# Designing an antibody Fv against replication protein A3

The target is replication protein A3 from Brachionus, the small subunit of a complex that binds single-stranded DNA. The site considered here combines several strands with their neighbouring loops, and mixes charged and nonpolar side chains.

Target sequence: MSESSAYIRVTGKMLDNYRGQNVCLIGKLNKLAGDQMSFEMTTPDEQQILVKLRAPTREMLSDIVEVYGSVDEKGNIVCMNYTTFEPSMYQNLDMDLYNETIRMAHQLPKHYIKA

Starting antibody Fv: VH: DVQLQESGPSLVKPSQTLSLTCSVTGDSVERMTASWIRKFPGNRLEYMGYVNPRGSTFYNPSLKSRISITRDTSKNQYYLDLNSVTTEDTATYYCANGGFEYWGQGTLVTVSA VL: DIVLTQSPATLSVTPGNSVSLSCRASQSVSGFFHWYQQKSHESPRLLIKFISELESGIPSRFSGSGSGTDFTLSINSVETEDFGMYFCQQTYDQNITFGGGTKLEIK

Every structure and binding effect described here is predicted by computation, and none is measured. Residues are numbered sequentially along each chain, without an antibody numbering scheme. Binder residues carry the label VH or VL, and unlabelled residues belong to the target.

In the starting model, CDR-H2 meets the target loop containing Pro56 and Thr57, while CDR-L3 lies against the loop at Gly34. CDR-L1 and CDR-L2 cover the strands around Ser38, Leu50 and Lys52. Each variant is made from, and compared with, the best design so far, called the template.

## The light chain loops and CDR-H3

The first variant changes VL Glu53 to Trp and VL Thr91 to Ser. The glutamate forms a salt bridge with Lys52, hydrogen-bonds to Asn76 and rests against Lys74, although it also lies near the like charge of Asp72. The threonine shares a main-chain hydrogen bond with Gly34. Engineered into the template, the pair greatly loosens predicted binding. The model finds no reliable placement for the antibody, so there are no new contacts to interpret. Losing the salt bridge is a plausible cost, but either substitution could be responsible.

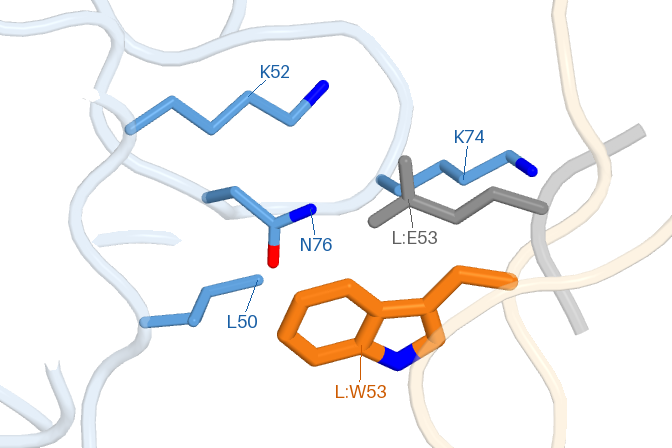
VL Glu53 to Trp is shown near target Leu50, Lys52, Lys74 and Asn76, with the old side chain gray, the new one orange and target residues blue. These views use one predicted model apiece and draw its polar contacts as dashes; the text counts only contacts that most of the models share.

The next variant changes VL Gly31 to Gln and VL Gln94 to Asn. The glycine has no stable contact, and the glutamine at VL 94 lies against Gly34. With these modifications predicted affinity rises, and the variant becomes the template. VL Gln31 now reaches target Leu50, while the shorter VL Asn94 only grazes Gly34. Elsewhere, VH Tyr50 gains a hydrogen bond to Gln36, and Glu40 gains a hydrogen bond from VL Ser30 and contact with VL Phe32. Fuller coverage of the strands by CDR-L1 may explain the gain, though neither substitution is tested alone.

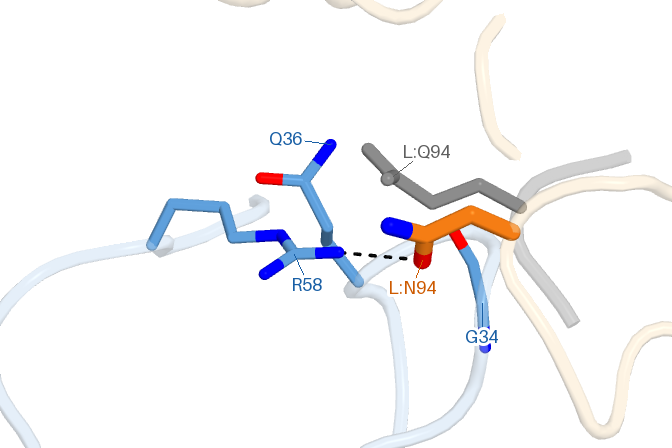
VL Gln94 to Asn is shown with target Gly34, Gln36 and Arg58.

VH Gly98 to Asp is then combined with VL Tyr92 to Arg. The glycine, in CDR-H3, lightly brushes Asp35 and Met37. The tyrosine lies against Lys31, and its backbone hydrogen-bonds to Lys31 and Gly34. Carrying both substitutions, the binder is severely impaired in predicted binding relative to the template. VH Asp98 contacts Met37 and Pro56, a nonpolar setting that may suit a carboxylate poorly. VL Arg92 places a positive charge beside Lys31, and a new salt bridge from VL Asp93 to that lysine apparently cannot offset these costs.

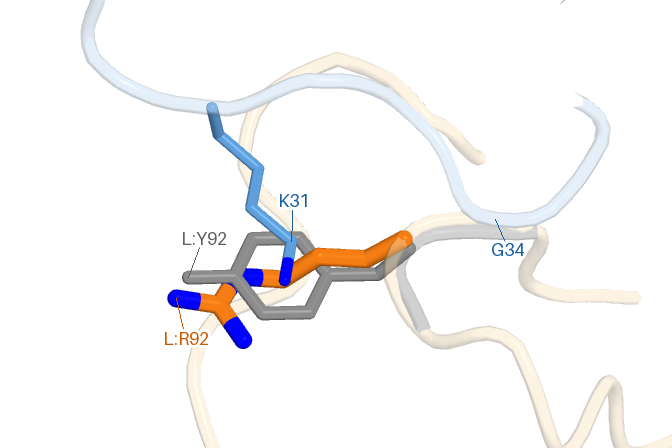
VL Tyr92 to Arg is shown beside target Lys31 and Gly34.

Another variant changes VL Gln31 to Tyr and VL Ser52 to Glu. The glutamine rests on target Leu50, and the serine just reaches Lys74. Built into the template, the substitutions roughly preserve modelled binding and are not carried forward. VL Tyr31 covers Glu40 and Leu50 and hydrogen-bonds to the Gln48 backbone, while VL Glu52 still only skims Lys74. Added contacts, then, need not improve the prediction.

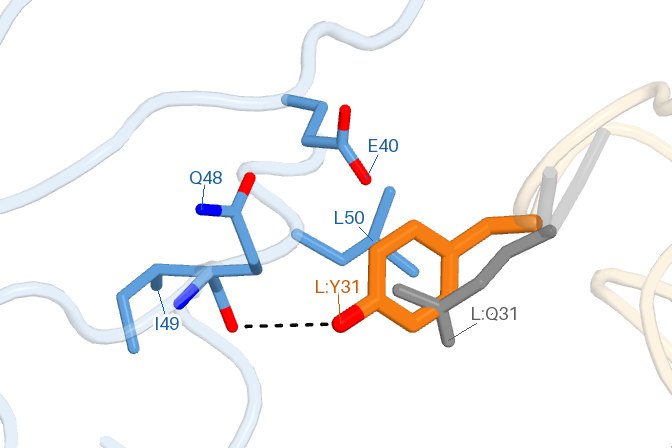
VL Gln31 to Tyr is shown with target Glu40, Gln48, Ile49 and Leu50.

Next, VL Ser52 to Ala accompanies VL Thr91 to Asp. The serine has only its glancing contact with Lys74, whereas the threonine bonds to the Gly34 backbone and sits against Asp35. The binder's expected affinity falls sharply with this pair, and no dependable bound arrangement emerges. An aspartate next to Asp35 could be repelled, but that is an inference from the template's geometry, and the alanine may contribute too.

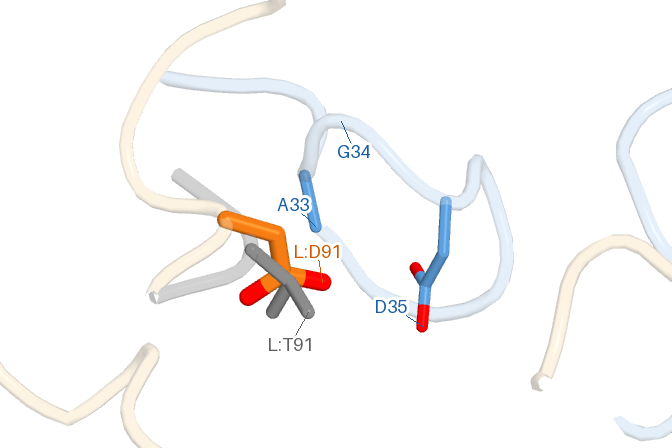
VL Thr91 to Asp is shown by target Ala33, Gly34 and Asp35.

VH Gly98 to Asp returns, now with VL Tyr92 to Asn. As before, the glycine borders Asp35 and Met37, and the tyrosine engages Lys31 and Gly34. Compared with the template, this binder is greatly impaired in computed binding. The antibody shifts, and VH Asp98 makes only marginal contacts. VL Asn92 still touches Lys31 but lacks the backbone hydrogen bonds. VL Phe32 leaves Phe39, and VL Glu53 leaves Lys74 and Asn76. Both variants containing VH Asp98 also remove the tyrosine, so the two effects cannot be separated.

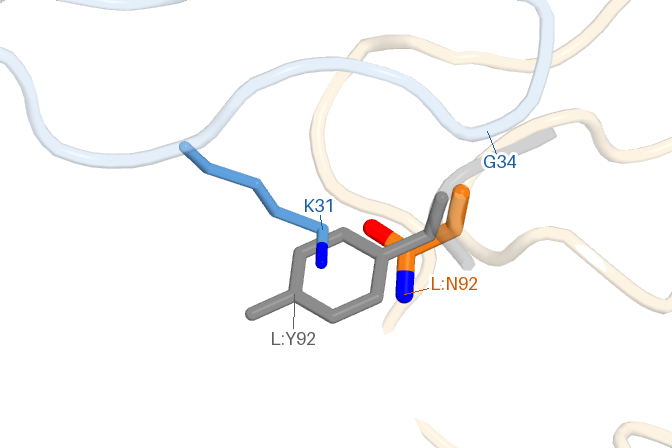
VL Tyr92 to Asn is shown beside target Lys31 and Gly34.

## CDR-L1 and its neighbours

VL Gln31 to Arg is a single substitution of a residue lying on target Leu50. Introduced into the template, it leaves predicted binding about the same, and the glutamine stays. The arginine keeps the Leu50 contact, forms a salt bridge with Glu40 and hydrogen-bonds to the Gln48 backbone. Glutamine, tyrosine and arginine all reach Leu50, so this position appears tolerant. The extra polar bonds may only repay the cost of displacing water.

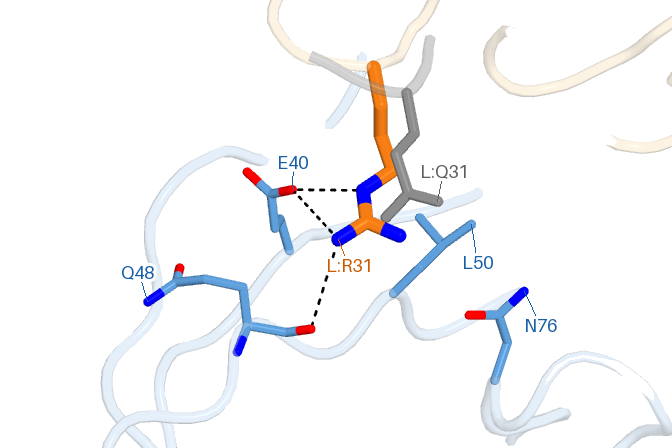
VL Gln31 to Arg is shown with target Glu40, Gln48, Leu50 and Asn76.

VL Phe33 to Leu alters a residue with no consistent target contact. Predicted affinity holds roughly steady, and the template is retained. The leucine makes no stable contact either, although neighbouring VL Phe32 loses touch with Ser38 and Phe39. VL position 33 may therefore help shape the loop indirectly.

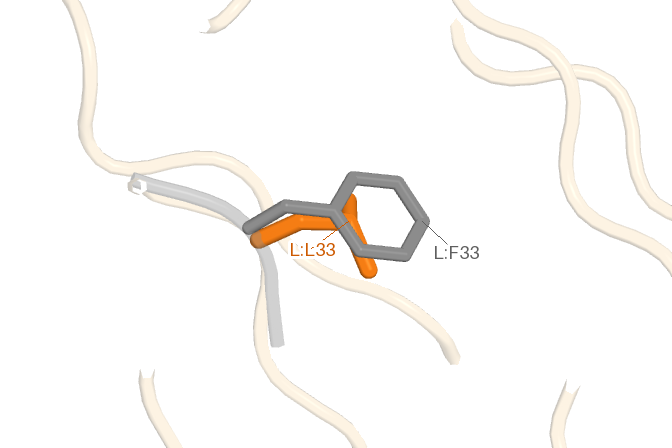
VL Phe33 to Leu is shown, with no target residue near enough to draw.

VL Phe32 to Arg is paired with VL Thr91 to Val. The phenylalanine spreads across Lys31, Ala33, Ser38, Phe39, Glu40 and Leu50, while the threonine meets Gly34 and Asp35. Carrying this pair, the binder is far weaker than the template in modelled binding. It also docks differently: VL Arg32 bonds to the Leu61 backbone, touches Ser62 and forms a salt bridge with Asp63, while VL Val91 grazes Met60. These contacts probably reflect loss of the original fit, to which either substitution could contribute.

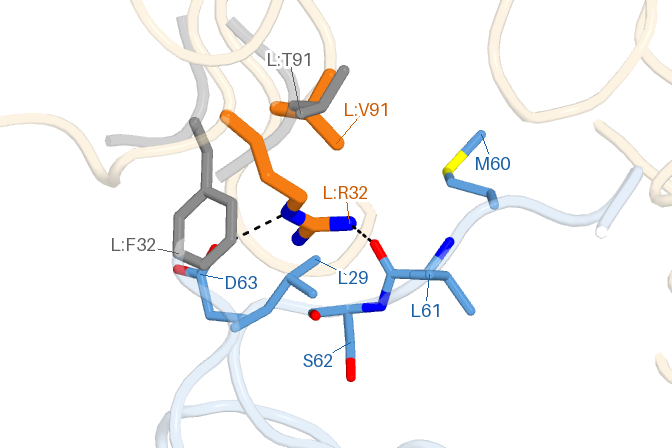
VL Phe32 to Arg and VL Thr91 to Val are shown near target Met60, Leu61, Ser62 and Asp63, with the old binder overlaid on the new pose.

VL Thr91 to Tyr changes the residue facing Gly34 and Asp35 on its own. Placed in the template, it loosens predicted binding. The antibody shifts, leaving the tyrosine in faint contact with Met60 and Leu61. VL Phe32 loses Phe39 and Leu50, and VL Tyr92 loses its bond to Gly34. The ring is probably too bulky here. Variants with small replacements also fare poorly, which suggests a need for threonine's particular shape and polarity, although each of those carries a second substitution.

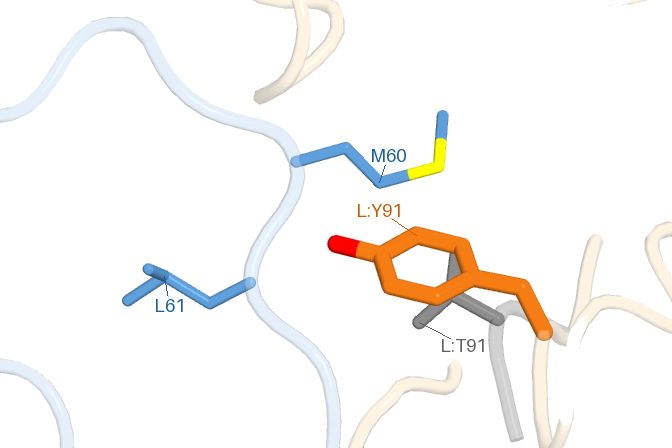
VL Thr91 to Tyr is shown near target Met60 and Leu61, with the old binder overlaid on the new pose.

VH Thr33 to Val is combined with VL Phe32 to His. The threonine, in CDR-H1, scarcely reaches Pro56, and the phenylalanine covers the broad patch around Ser38 and Glu40. Modified in this way, the binder gains predicted affinity and becomes the template. VH Val33 fits against Gln36 and Pro56, while VL His32 touches Ala33 and hydrogen-bonds to Ser38 and Glu40. VH Arg54 adds contacts with Thr57, Glu59 and Met60, although VL Glu53 releases Lys74 and Asn76. Histidine offers a ring that can satisfy polar partners, and valine offers a nonpolar surface for proline. Either or both may account for the gain.

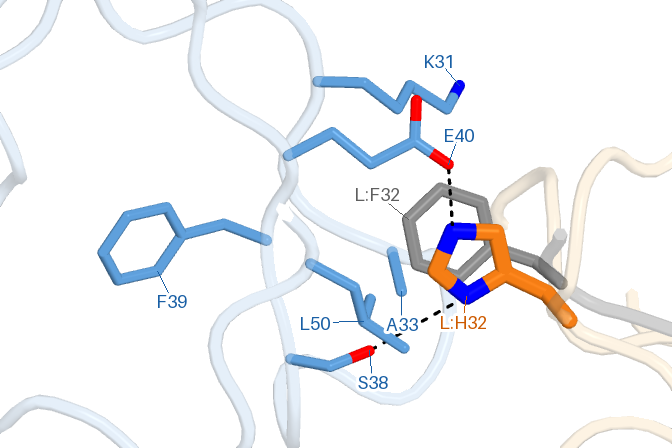
VL Phe32 to His is shown with target Lys31, Ala33, Ser38, Phe39, Glu40 and Leu50.

## CDR-H2 and the target loops

VH Tyr50 to Glu comes with VL Thr91 to Leu. The tyrosine lies against Gln36 and hydrogen-bonds to it, and the threonine contacts Gly34 and Asp35. With both substitutions, the binder is strongly impaired in predicted binding. VH Glu50 keeps a hydrogen bond to Gln36 but not the packing. VL Leu91 retains the threonine's contacts, while VL Tyr92 loses its bond to Gly34. Reduced packing on Gln36 may matter, but these modest changes do not readily explain so large a loss.

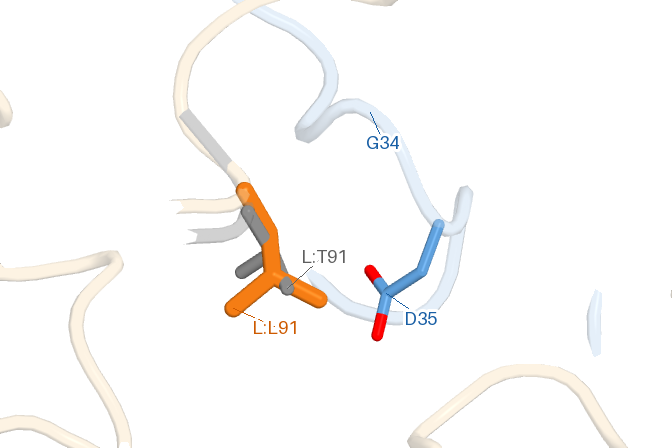
VL Thr91 to Leu is shown beside target Gly34 and Asp35.

The following variant changes VH Val33 to Asp and VH Tyr50 to Trp. Both original residues contact Gln36, and the valine also meets Pro56. Engineered into the template, the pair greatly loosens computed binding. VH Asp33 keeps only Pro56, and VH Trp50 touches Gln36 without a hydrogen bond. VH Asn52 loses its bond to Gln36, VH Pro53 leaves Pro56, and VH Arg54 loses a bond to Thr57. A charge beside proline, a larger ring, or both may unseat CDR-H2.

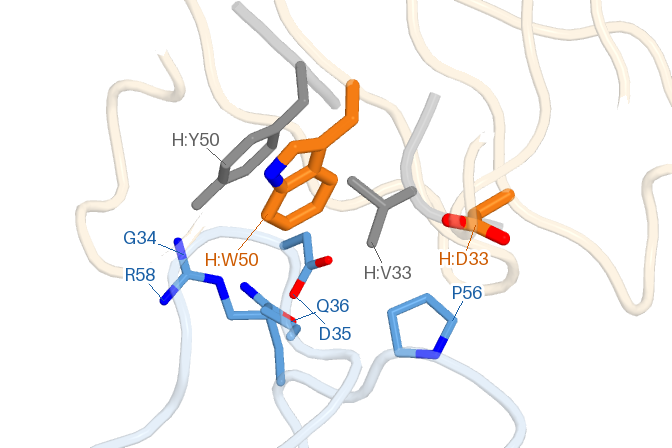
VH Val33 to Asp and VH Tyr50 to Trp are shown with target Gly34, Asp35, Gln36, Pro56 and Arg58.

VH Arg54 to Leu is paired with VL Tyr92 to His. The arginine runs along Arg58, Glu59 and Met60 and hydrogen-bonds to Thr57 and the Glu59 backbone. The tyrosine engages Lys31 and Gly34. Expected affinity holds about steady, so the template stands. VH Leu54 lies on Arg58 and Glu59 without hydrogen bonds, and VL His92 keeps the Lys31 interactions but not the bond to Gly34. Unless the substitutions offset one another, the lost bonds seem dispensable.

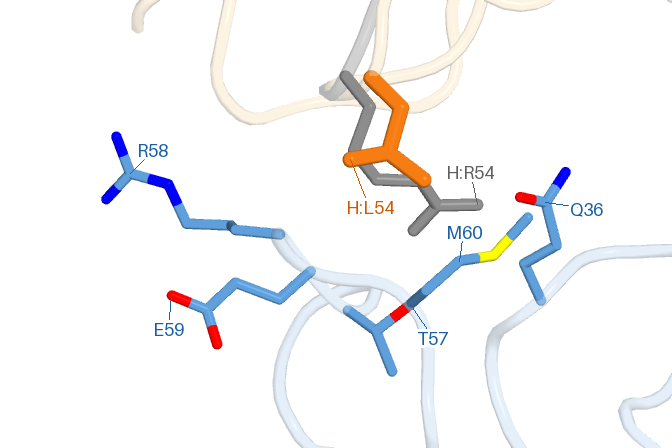
VH Arg54 to Leu is shown with target Gln36 and Thr57 through Met60.

VH Tyr50 to Leu, made alone, replaces the ring that contacts and hydrogen-bonds to Gln36. Carrying it, the binder is improved in predicted binding and becomes the template. VH Leu50 still rests on Gln36, and VL Ile96 gains contact with Gly34. Meanwhile, VH Val33 leaves Gln36, and VL Tyr92 loses its bond to Gly34. A smaller nonpolar side chain may let this target loop settle better between the chains, a reading consistent with the glutamate and tryptophan variants.

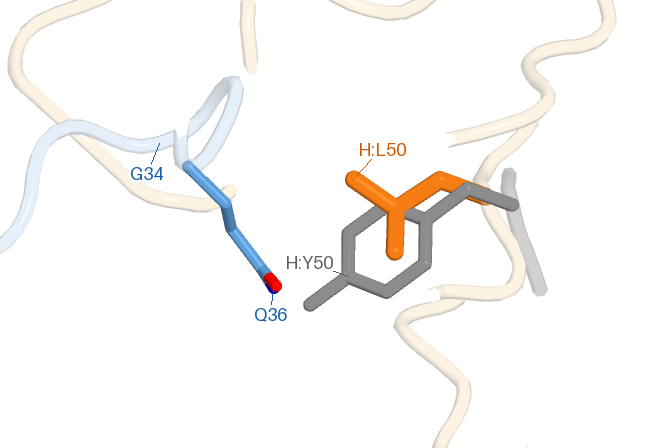
VH Tyr50 to Leu is shown beside target Gly34 and Gln36.

## The light chain aromatics over the strands

VL Phe50 to Ala is combined with VL Tyr92 to Val. The phenylalanine covers target Ser38, Leu50 and Lys52, and its backbone bonds to Lys74. The tyrosine rests on Lys31 and bonds to it through its own backbone. Built into the template, these substitutions sharply weaken predicted binding and are not kept. VL Ala50 retains only the backbone bond, and VL Val92 trades Lys31 for a main-chain bond to Gly34. VL Gln31 gains a bond to Lys74, but VH Leu50 leaves Gln36, VH Arg54 loses its bond to Glu59, and VL His32 loses its bond to Ser38. Removing one or both rings probably withdraws support from the wider interface.

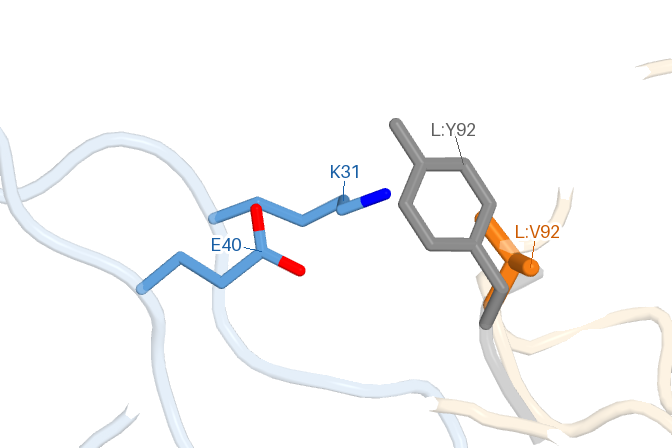
VL Tyr92 to Val is shown with target Lys31 and Glu40.

## The whole interface

The best design carries VH Thr33 to Val, VH Tyr50 to Leu, VL Gly31 to Gln, VL Phe32 to His and VL Gln94 to Asn. It is predicted to bind far better than the starting Fv, and its interface is modelled with confidence.

Final sequence: VH: DVQLQESGPSLVKPSQTLSLTCSVTGDSVERMVASWIRKFPGNRLEYMGLVNPRGSTFYNPSLKSRISITRDTSKNQYYLDLNSVTTEDTATYYCANGGFEYWGQGTLVTVSA VL: DIVLTQSPATLSVTPGNSVSLSCRASQSVSQHFHWYQQKSHESPRLLIKFISELESGIPSRFSGSGSGTDFTLSINSVETEDFGMYFCQQTYDNNITFGGGTKLEIK

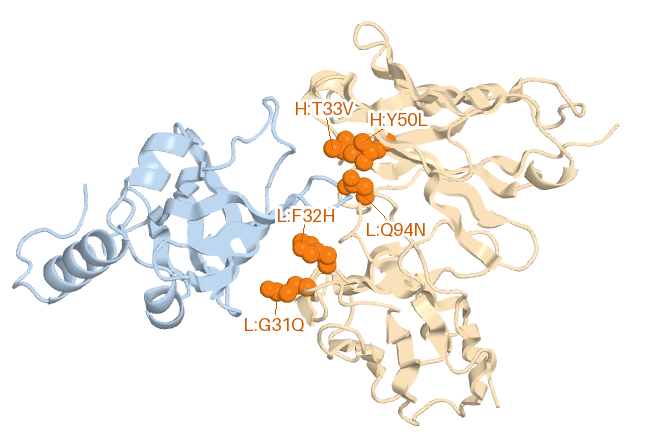
The final complex is shown with the target pale blue, the binder pale orange and the side chains that differ from the start as orange spheres.

At the target loops, the predictions favor modest nonpolar side chains: VH Leu50 against Gln36 and VH Val33 against Pro56. Over the strands, they favor a hydrogen-bonding ring at VL 32 for Ser38 and Glu40, and a side chain at VL 31 long enough to reach target Leu50. Of these gains, only that of VH Leu50 is isolated by a single substitution.

The predictions also favor keeping VL Thr91 beside Gly34 and Asp35. More tentatively, they favor a ring at VL 92 against Lys31, VL Phe50 over the strands, and VL Glu53 paired with Lys52. VL 31, VL 33 and apparently VH 54 allow some variation.

The clearest thing to avoid is replacing VL Thr91. Paired substitutions also argue against acidic residues at VH 33, 50 and 98, tryptophan at VH 50, and arginine at VL 32 or 92. Overall, the predictions favor a close fit around the target loop from Gly34 to Gln36 over simply adding hydrogen bonds or salt bridges.